Design review of a minibinder against Hfq

The surface covered by the binder ran from the N-terminal helix of Hfq, across the edge of its β-sheet, to the loop that follows its last strand. Hfq is a bacterial RNA-binding protein, here from the Terrabacteria group. All structures and outcomes were computational predictions, and no effect on binding was measured in an experiment.

Target sequence: MARTPTNLQDAVLNQIRKGNIPVTVYLVNGVQLKGVIRAFDNFTVMLEHEGKQLMVYKHAISTVSPMRPVNYLPASANAEQRRPAPAEGPGGG

Starting binder, 86 residues: SNYAPPEVLVNPEGLTKIKSKKRLVSIIERFIDKNRGADEFMRVQFEQLIEYAKKNPLLRDALRTALKNRAGSSKAVREALKRLEQ

Here is the predicted structure of the unmutated complex.
């Protein structure tokens, strides 16, 4: 079976994108951008900010903070309640 | 629901470009606070961040400060602090 390795950060970003979850993007220069992630690849994030599409290099970003909870369990993550009880239980249940 | 939304450290290398200890501590503390209860998620990102902290004294000092300030919050934070102190 072919499995494409994906780092944890990209897996969470993909869930945020798929869920249309609003984010705050914190840039390393201190700027904060609020918007919705429309696409991303290994180098860039396309952010819809105030009706405009901004291409932001991942290199310029420090963190991304979603405004709603995100289900971000890795495929082989803890099936038990290693995290405080979010509604979605770990282990894909 | 009492969950904080998770925060993704997209660019641990980029923290080496920040010249303010105060900003670095704030970024790292927010990351920890937003990821409360997500120990495995934090552990992976701390491993990445520690590697860059080896090469950047300001980042190392900021990381140590943030981890100490949050040492009671999770096992992942305490483990990261121990690894950084070595």
């Amino acid at each position: 079976m072919a499995r494409t390795p994906t780092n944890l950060q990209d897996a969470v970003l993909n869930q945020i994108r798929k869920g249309n979850i609003p984010v705050t993007v914190y840039l390393v220069n201190g700027v904060q951008l609020k918007g919705v992630i429309r696409a991303f690849d290994n180098f860039t994030v396309m952010l819809e900010h105030e009706g405009k599409q901004l291409m932001v290099y991942k290199h310029a970003i420090s963190t991304v903070s979603p405004m709603r909870p995100v289900n971000y369990l890795p495929a082989s993550a803890n099936a038990e309640q290693r995290r405080p009880a979010p509604a979605e239980g770990p282990g894909g249940g | 629901s009492n969950y904080a939304p998770p925060e993704v450290l997209v660019n641990p290398e980029g923290l080496t470009k920040i010249k303010s200890k105060k900003r670095l501590v704030s970024i790292i503390e927010r990351f920890i606070d937003k990821n409360r209860g997500a120990d495995e998620f934090m552990r992976v990102q701390f491993e990445q961040l520690i590697e860059y902290a080896k090469k950047n004294p300001l980042l190392r000092d900021a990381l140590r400060t943030a981890l100490k300030n949050r040492a009671g919050s999770s096992k992942a934070v305490r483990e990261a602090l121990k690894r950084l102190e070595q």

The binder's N-terminal loop lay along the sheet edge, where its V8 paired backbone to backbone with Hfq V64, and its V10 and N11 with Hfq S62. Its second helix reached Hfq Y26, V28 and T63, and its third met Hfq L8, Q9 and V12. Target residues are labelled Hfq throughout, and all others belong to the binder. Each trial was made from, and compared with, the best design up to that point, called the working design.

The first trial was Y3P+P6Y. Y3 had only grazed Hfq P69, while P6 rested on Hfq V70 and Y72. The variant was expected to be a stronger binder and became the working design. P3 made no lasting contact, and Y6 lay against Hfq P69 with a backbone hydrogen bond to Hfq S65. A4 gained contact with Hfq P69 and V70, and P5 moved from Hfq P66 and R68 toward Y72. The loop may have fitted better this way, though neither mutation could be credited alone.

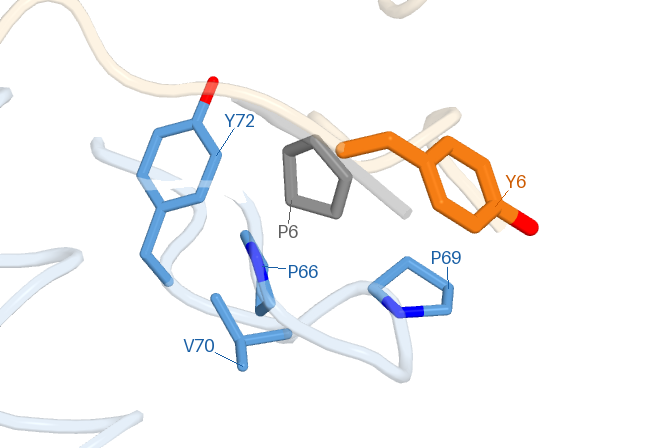
P6Y with Hfq P66, P69, V70 and Y72, showing the old side chain in gray, the new one in orange and target residues in blue. The close-ups each come from a single predicted structure, whose polar contacts are dashed; the description keeps to bonds found in a majority of the models.

K54E reversed a charge in the third helix, at a residue with no persistent target contact. The predicted effect was negative. E54 did not engage Hfq either, so the contacts offered no explanation.

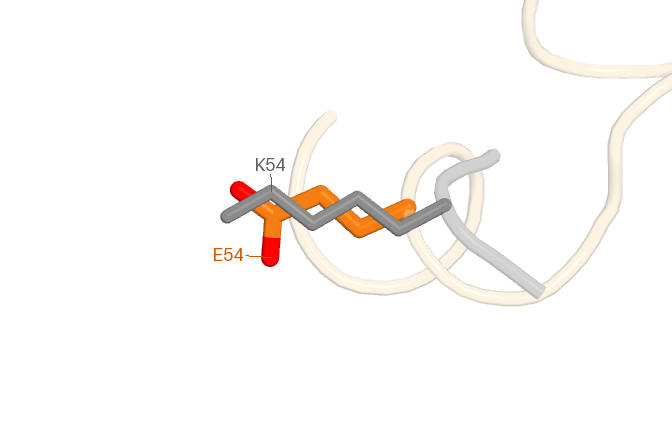
K54E, with no Hfq residue near enough to draw.

P5F+I18L replaced a proline touching Hfq V12 and Y72 and an isoleucine touching Hfq V28. It ranked worse. L18 kept its contact, while F5 lay on Hfq R68 and P69. A4 lost its hold on Hfq P69 and V70, and Y6 traded its backbone hydrogen bond for packing on Hfq V70 and Y72. Either this rearrangement or the altered shape at position 18 could have been responsible.

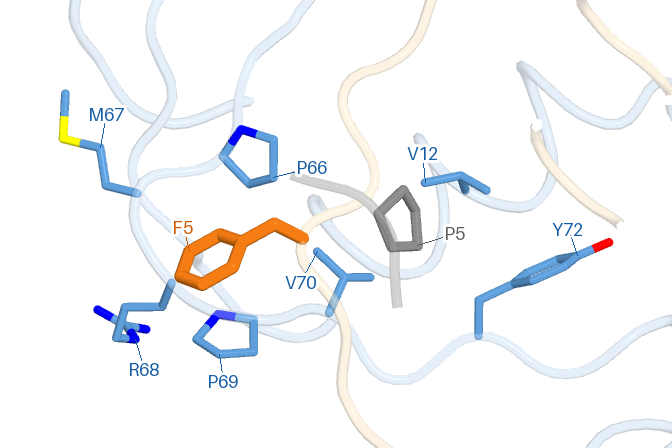
P5F with Hfq V12 and the stretch from P66 to Y72.

P5Y+M42L+G72D changed the same proline, along with two helix residues that had no regular contact with Hfq. The calculation strongly favored it, and it became the working design. Y5 spread across Hfq M67, R68 and P69, Y6 settled on Hfq V12 and V70, and A4 exchanged its packing for a backbone hydrogen bond with Hfq V70. The two rings plausibly covered more nonpolar surface. However, phenylalanine at position 5 had reached much the same patch in a disfavored variant, and L42 and D72, though still clear of the target, may have helped through the binder's fold.

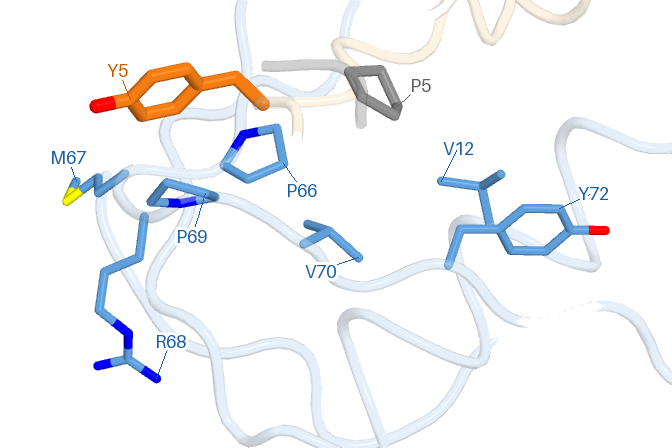
P5Y with Hfq V12 and residues P66 through Y72.

In R23I+F41Q, the arginine had hydrogen-bonded to the backbone of Hfq V28, and the phenylalanine had leaned on Hfq L8, Q9 and V12. The variant ranked far worse, and the model could not place it reliably. Isoleucine cannot donate a side-chain hydrogen bond, and glutamine is a poor cover for leucine and valine, so either loss might have been enough.

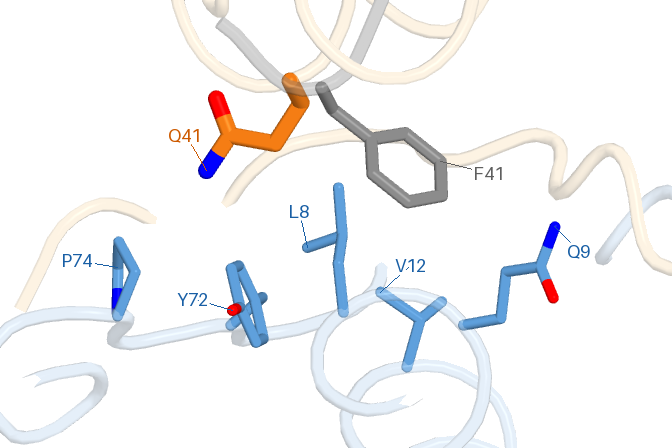
F41Q with Hfq L8, Q9, V12, Y72 and P74.

N11Q lengthened a side chain that had touched Hfq H59 and hydrogen-bonded to the backbone of Hfq H59 and I61, while its own backbone paired with Hfq S62. This was expected to be a much weaker binder. Q11 merely brushed Hfq K58 and I61, and all those hydrogen bonds disappeared. The extra methylene probably put the amide out of register and pulled the backbone away without supplying useful packing.

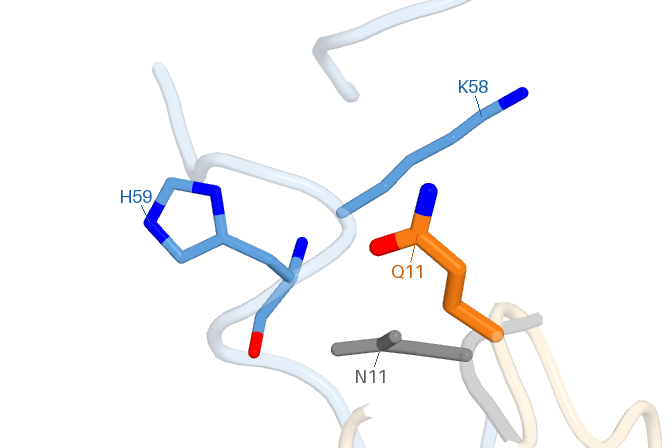
N11Q with Hfq K58 and H59, the old binder overlaid on the new pose.

R30M replaced an arginine in the second helix that lay against Hfq Y26 and hydrogen-bonded to Hfq T63. The predicted effect was strongly negative. M30 kept only a faint contact with Hfq T63, and the pose shifted, moving the backbone bond of A4 from Hfq V70 to Y72. The flat guanidinium group can both rest on an aromatic ring and donate to a hydroxyl, and methionine apparently replaced neither function.

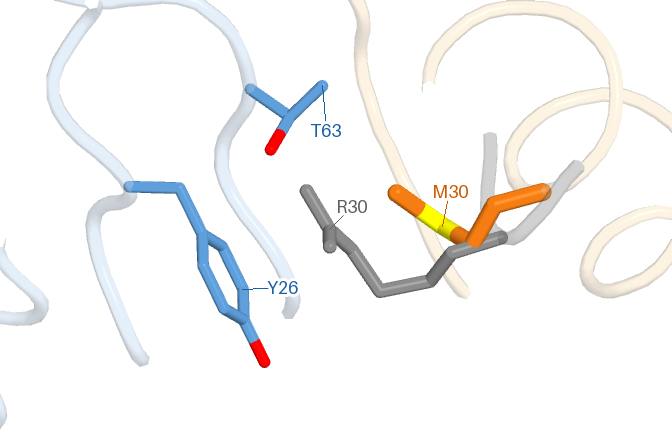
R30M with Hfq Y26 and T63.

L9H+V10D altered the segment along the sheet edge. L9 had lightly touched Hfq Q9, S62 and T63, whereas V10 nestled against Hfq K58, I61 and V64 and paired with Hfq S62. The calculation heavily disfavored the variant and gave no dependable pose. Burying a carboxylate in place of valine was a likely cost, although the histidine's share was unknown.

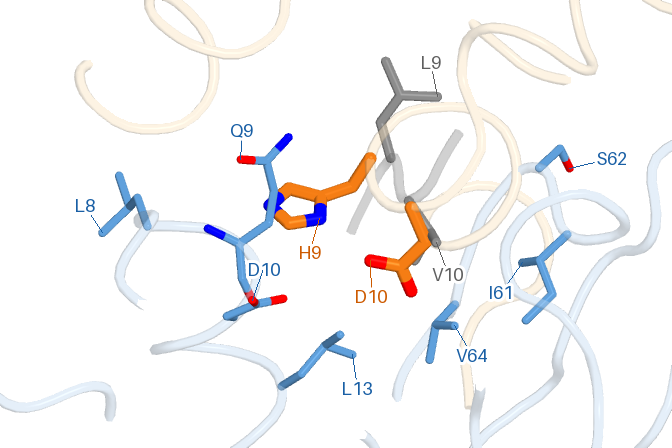
V10D and L9H, overlaid on the earlier pose, with Hfq L8, Q9, D10, L13, I61, S62 and V64.

Y6F+G14Y+R30K changed the tyrosine resting on Hfq V12, V70 and Y72, a glycine just reaching Hfq V28, and the arginine at Hfq Y26 and T63. It ranked far worse, with its position on the target left uncertain. Lysine kept the charge but lacked arginine's flat head, and a tyrosine in place of glycine may have crowded the interface. The loss of the Y6 hydroxyl could not be judged separately.

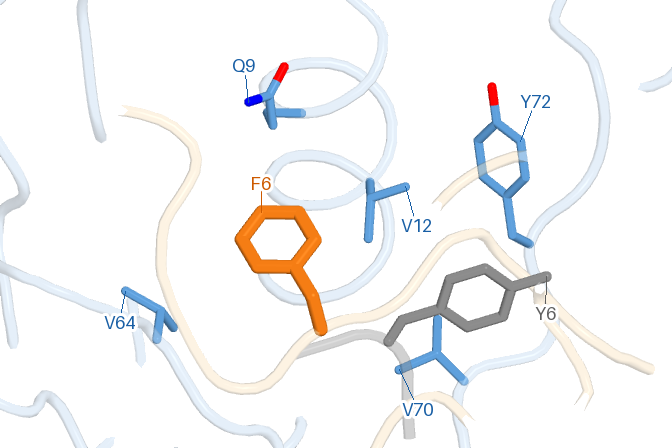
Y6F, overlaid on the earlier pose, with Hfq Q9, V12, V64, V70 and Y72.

In A4Q+L15M, the alanine had been bonded through its backbone to Hfq V70, and the leucine had skimmed Hfq S62. Much weaker binding was predicted. Both new residues kept those contacts, and a few more appeared, including a hydrogen bond from Q45 to Hfq Q9. The contacts did not account for the drop.

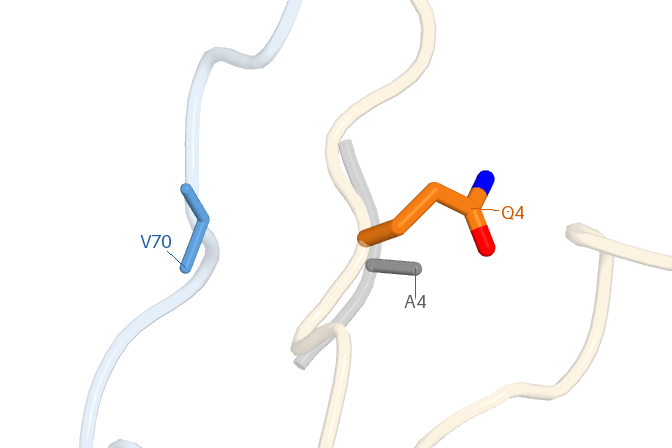
A4Q with Hfq V70.

N11I put a branched nonpolar side chain in place of the asparagine bonded to Hfq H59, I61 and S62. It ranked about the same, and the working design stayed unchanged. I11 lost the side-chain hydrogen bonds but, unlike glutamine, kept the backbone pairing with Hfq S62, and it packed against Hfq Q9, K58, I61, S62 and V64. That packing seemed to compensate. The A4 bond again moved to Hfq Y72, suggesting that this shift alone had not caused the R30M penalty.

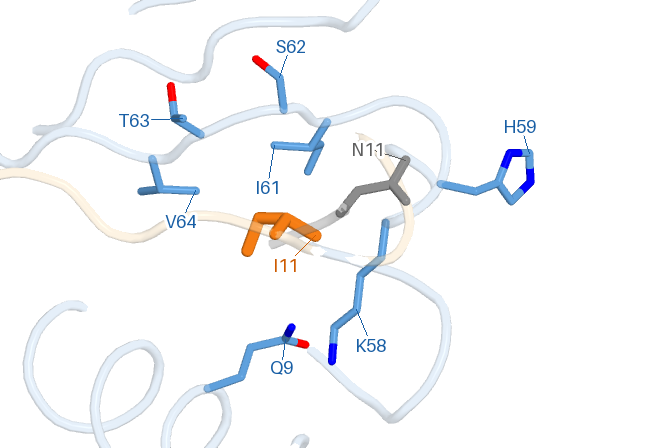
N11I with Hfq Q9, K58, H59 and I61 through V64.

Y6N+L15P+K34R replaced the ring on Hfq V12, V70 and Y72, the leucine near Hfq S62, and a lysine in slight contact with Hfq S65 and P66. The calculation strongly disfavored it, and no trustworthy complex emerged. Asparagine offered little to a nonpolar patch, and proline could have distorted the first helix, but the causes were not separable.

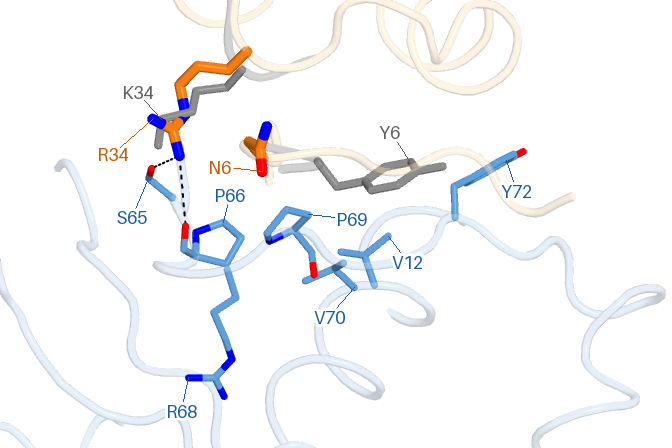
Y6N and K34R with Hfq V12, S65, P66, R68, P69, V70 and Y72.

N2D+E7Q+N11R involved a residue free of stable target contacts, a glutamate hydrogen-bonded to Hfq T63 and S65, and the asparagine at Hfq H59, I61 and S62. The variant was expected to be a weaker binder. In a shifted pose, D2 stayed clear and Q7 lost Hfq T63, making a backbone bond to Hfq S65 and touching Hfq P69. R11 kept the pairing with Hfq S62, packed nearby and bonded to Hfq Q9. Giving up a carboxylate suited to two hydroxyls may have mattered, as may the bulkier residue 11.

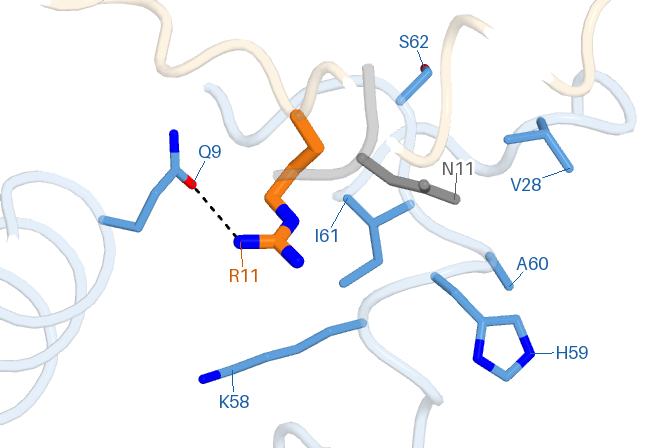
N11R with Hfq Q9, V28 and K58 through S62.

K17T shortened a lysine in the first helix that had hydrogen-bonded to Hfq H59. The predicted effect was positive, and the variant became the working design. T17 lost that bond and only grazed Hfq V28, while Q45 gained a hydrogen bond to Hfq Q9. Holding a flexible lysine in place may have cost more than its bond returned, but the contacts gave no firm reason.

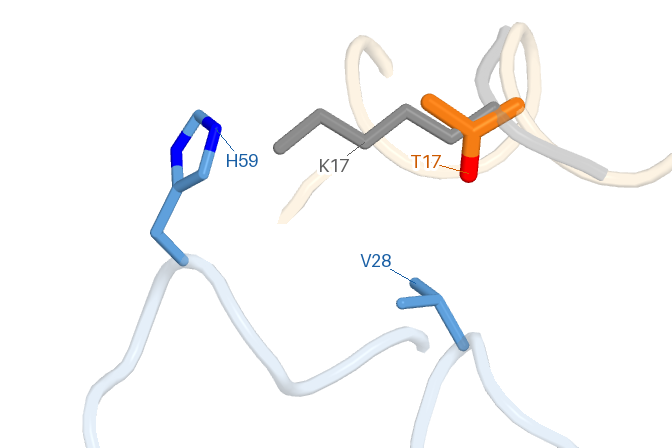
K17T with Hfq V28 and H59.

A4Y enlarged the residue whose backbone paired with Hfq V70. It ranked worse. Y4 kept the pairing but added no packing, and F41 lost contact with Hfq Q9. As with glutamine here, the larger side chain seemed to find nothing useful to touch.

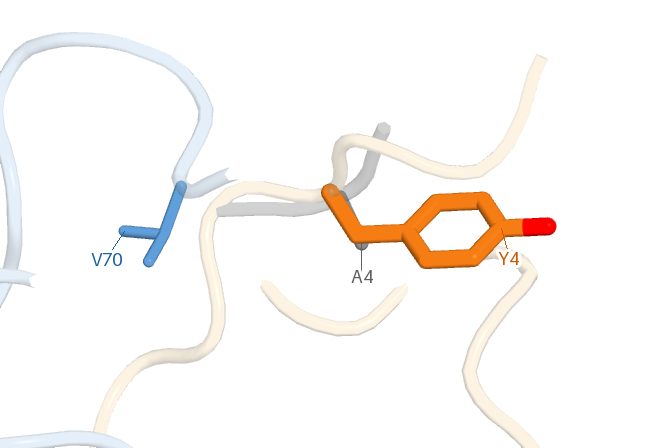
A4Y with Hfq V70.

Y6D+L15F exchanged the tyrosine on Hfq V12, V70 and Y72 and the leucine at the fringe of Hfq S62. The calculation disfavored it by a wide margin. F15 packed against Hfq S62 and T63, but D6 made only a backbone bond to Hfq S65. Y5 left Hfq M67 and R68 for V12, and A4 lost its bond to Hfq V70. Removing the ring probably unsettled the loop, though F15 may also have contributed.

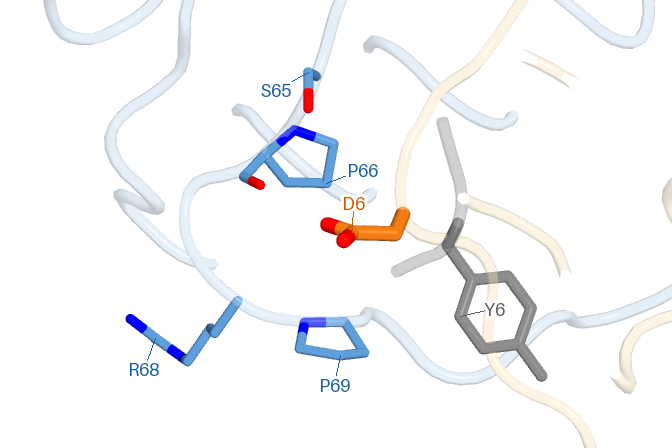
Y6D with Hfq S65, P66, R68 and P69, the old binder overlaid on the new pose.

L15D+Q48E placed acids at the leucine bordering Hfq S62 and at a glutamine resting on Hfq P5. A far weaker binder was expected, and its placement was unreliable. Either charge may have been poorly accommodated. Every variant that changed L15 had fared badly, hinting at a role in the binder's fold, although none changed it alone.

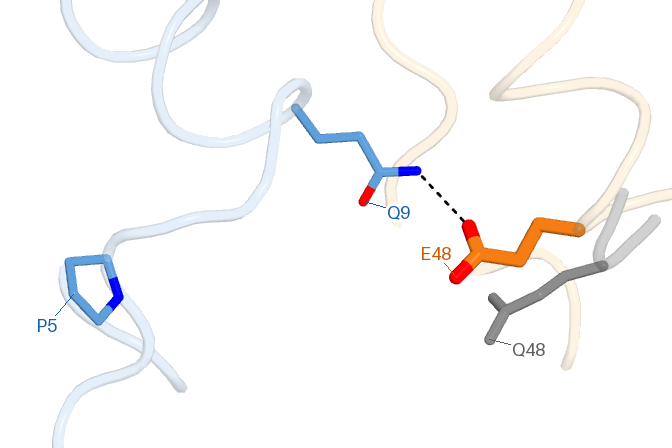
Q48E with Hfq P5 and Q9.

L9K+V10F changed a leucine whose backbone bonded to Hfq Q9 and the valine seated among Hfq K58, I61 and V64. It ranked far worse and yielded no convincing pose. Together with the aspartate variant, this suggested that position 10 needed to be both small and nonpolar, but position 9 had changed both times too.

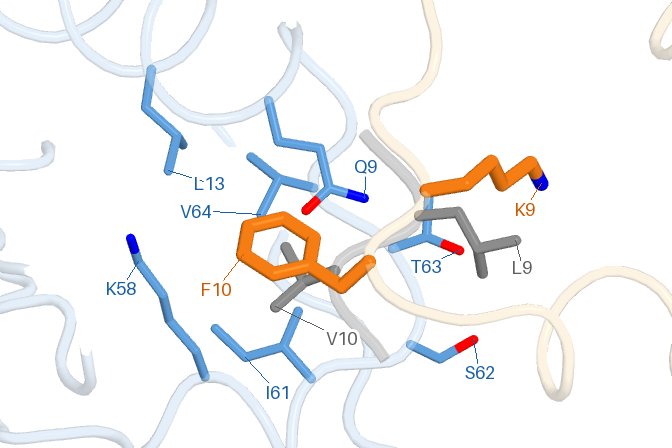
V10F and L9K with Hfq Q9, L13, K58 and I61 through V64.

The best design overall carried Y3P+P5Y+P6Y+K17T+M42L+G72D. It ranked far better than the start, and its interface was predicted with confidence.

Final binder: SNPAYYEVLVNPEGLTTIKSKKRLVSIIERFIDKNRGADEFLRVQFEQLIEYAKKNPLLRDALRTALKNRADSSKAVREALKRLEQ

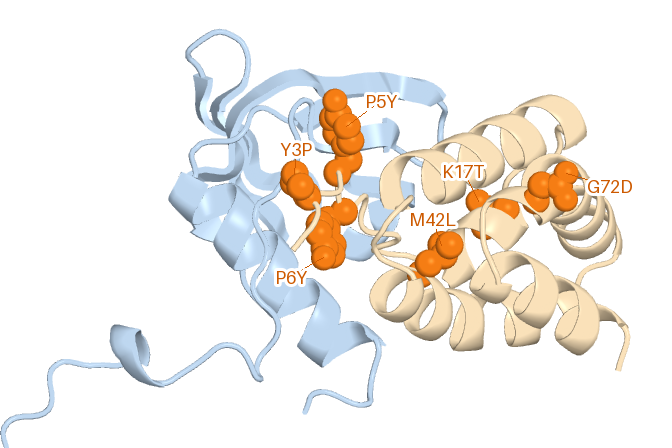
The final complex, with Hfq in pale blue, the binder in pale orange and side chains that differ from the start as orange spheres.

The predictions favored a binder that paired its backbone with Hfq V64 and S62 through positions 8, 10 and 11. Position 11 suited a compact residue, either asparagine for hydrogen bonds or isoleucine for packing, and arginine at 30 served Hfq Y26 and T63. The preferences at 11 and 30 had direct support from single mutations, as did alanine over tyrosine at 4 and threonine over lysine at 17.

Less certainly, because they changed only in combination, the predictions favored tyrosines at 5 and 6 against Hfq M67 to Y72 and V12, glutamate at 7 for Hfq T63 and S65, and valine at 10. The same applied to a hydrogen-bond donor at 23 for the Hfq V28 backbone and an aromatic ring at 41 against the Hfq helix. The predictions argued against charge or bulk at 9 and 10, glutamine at 11, small polar residues at 6, an acid at 54, and replacement of L15 or R30.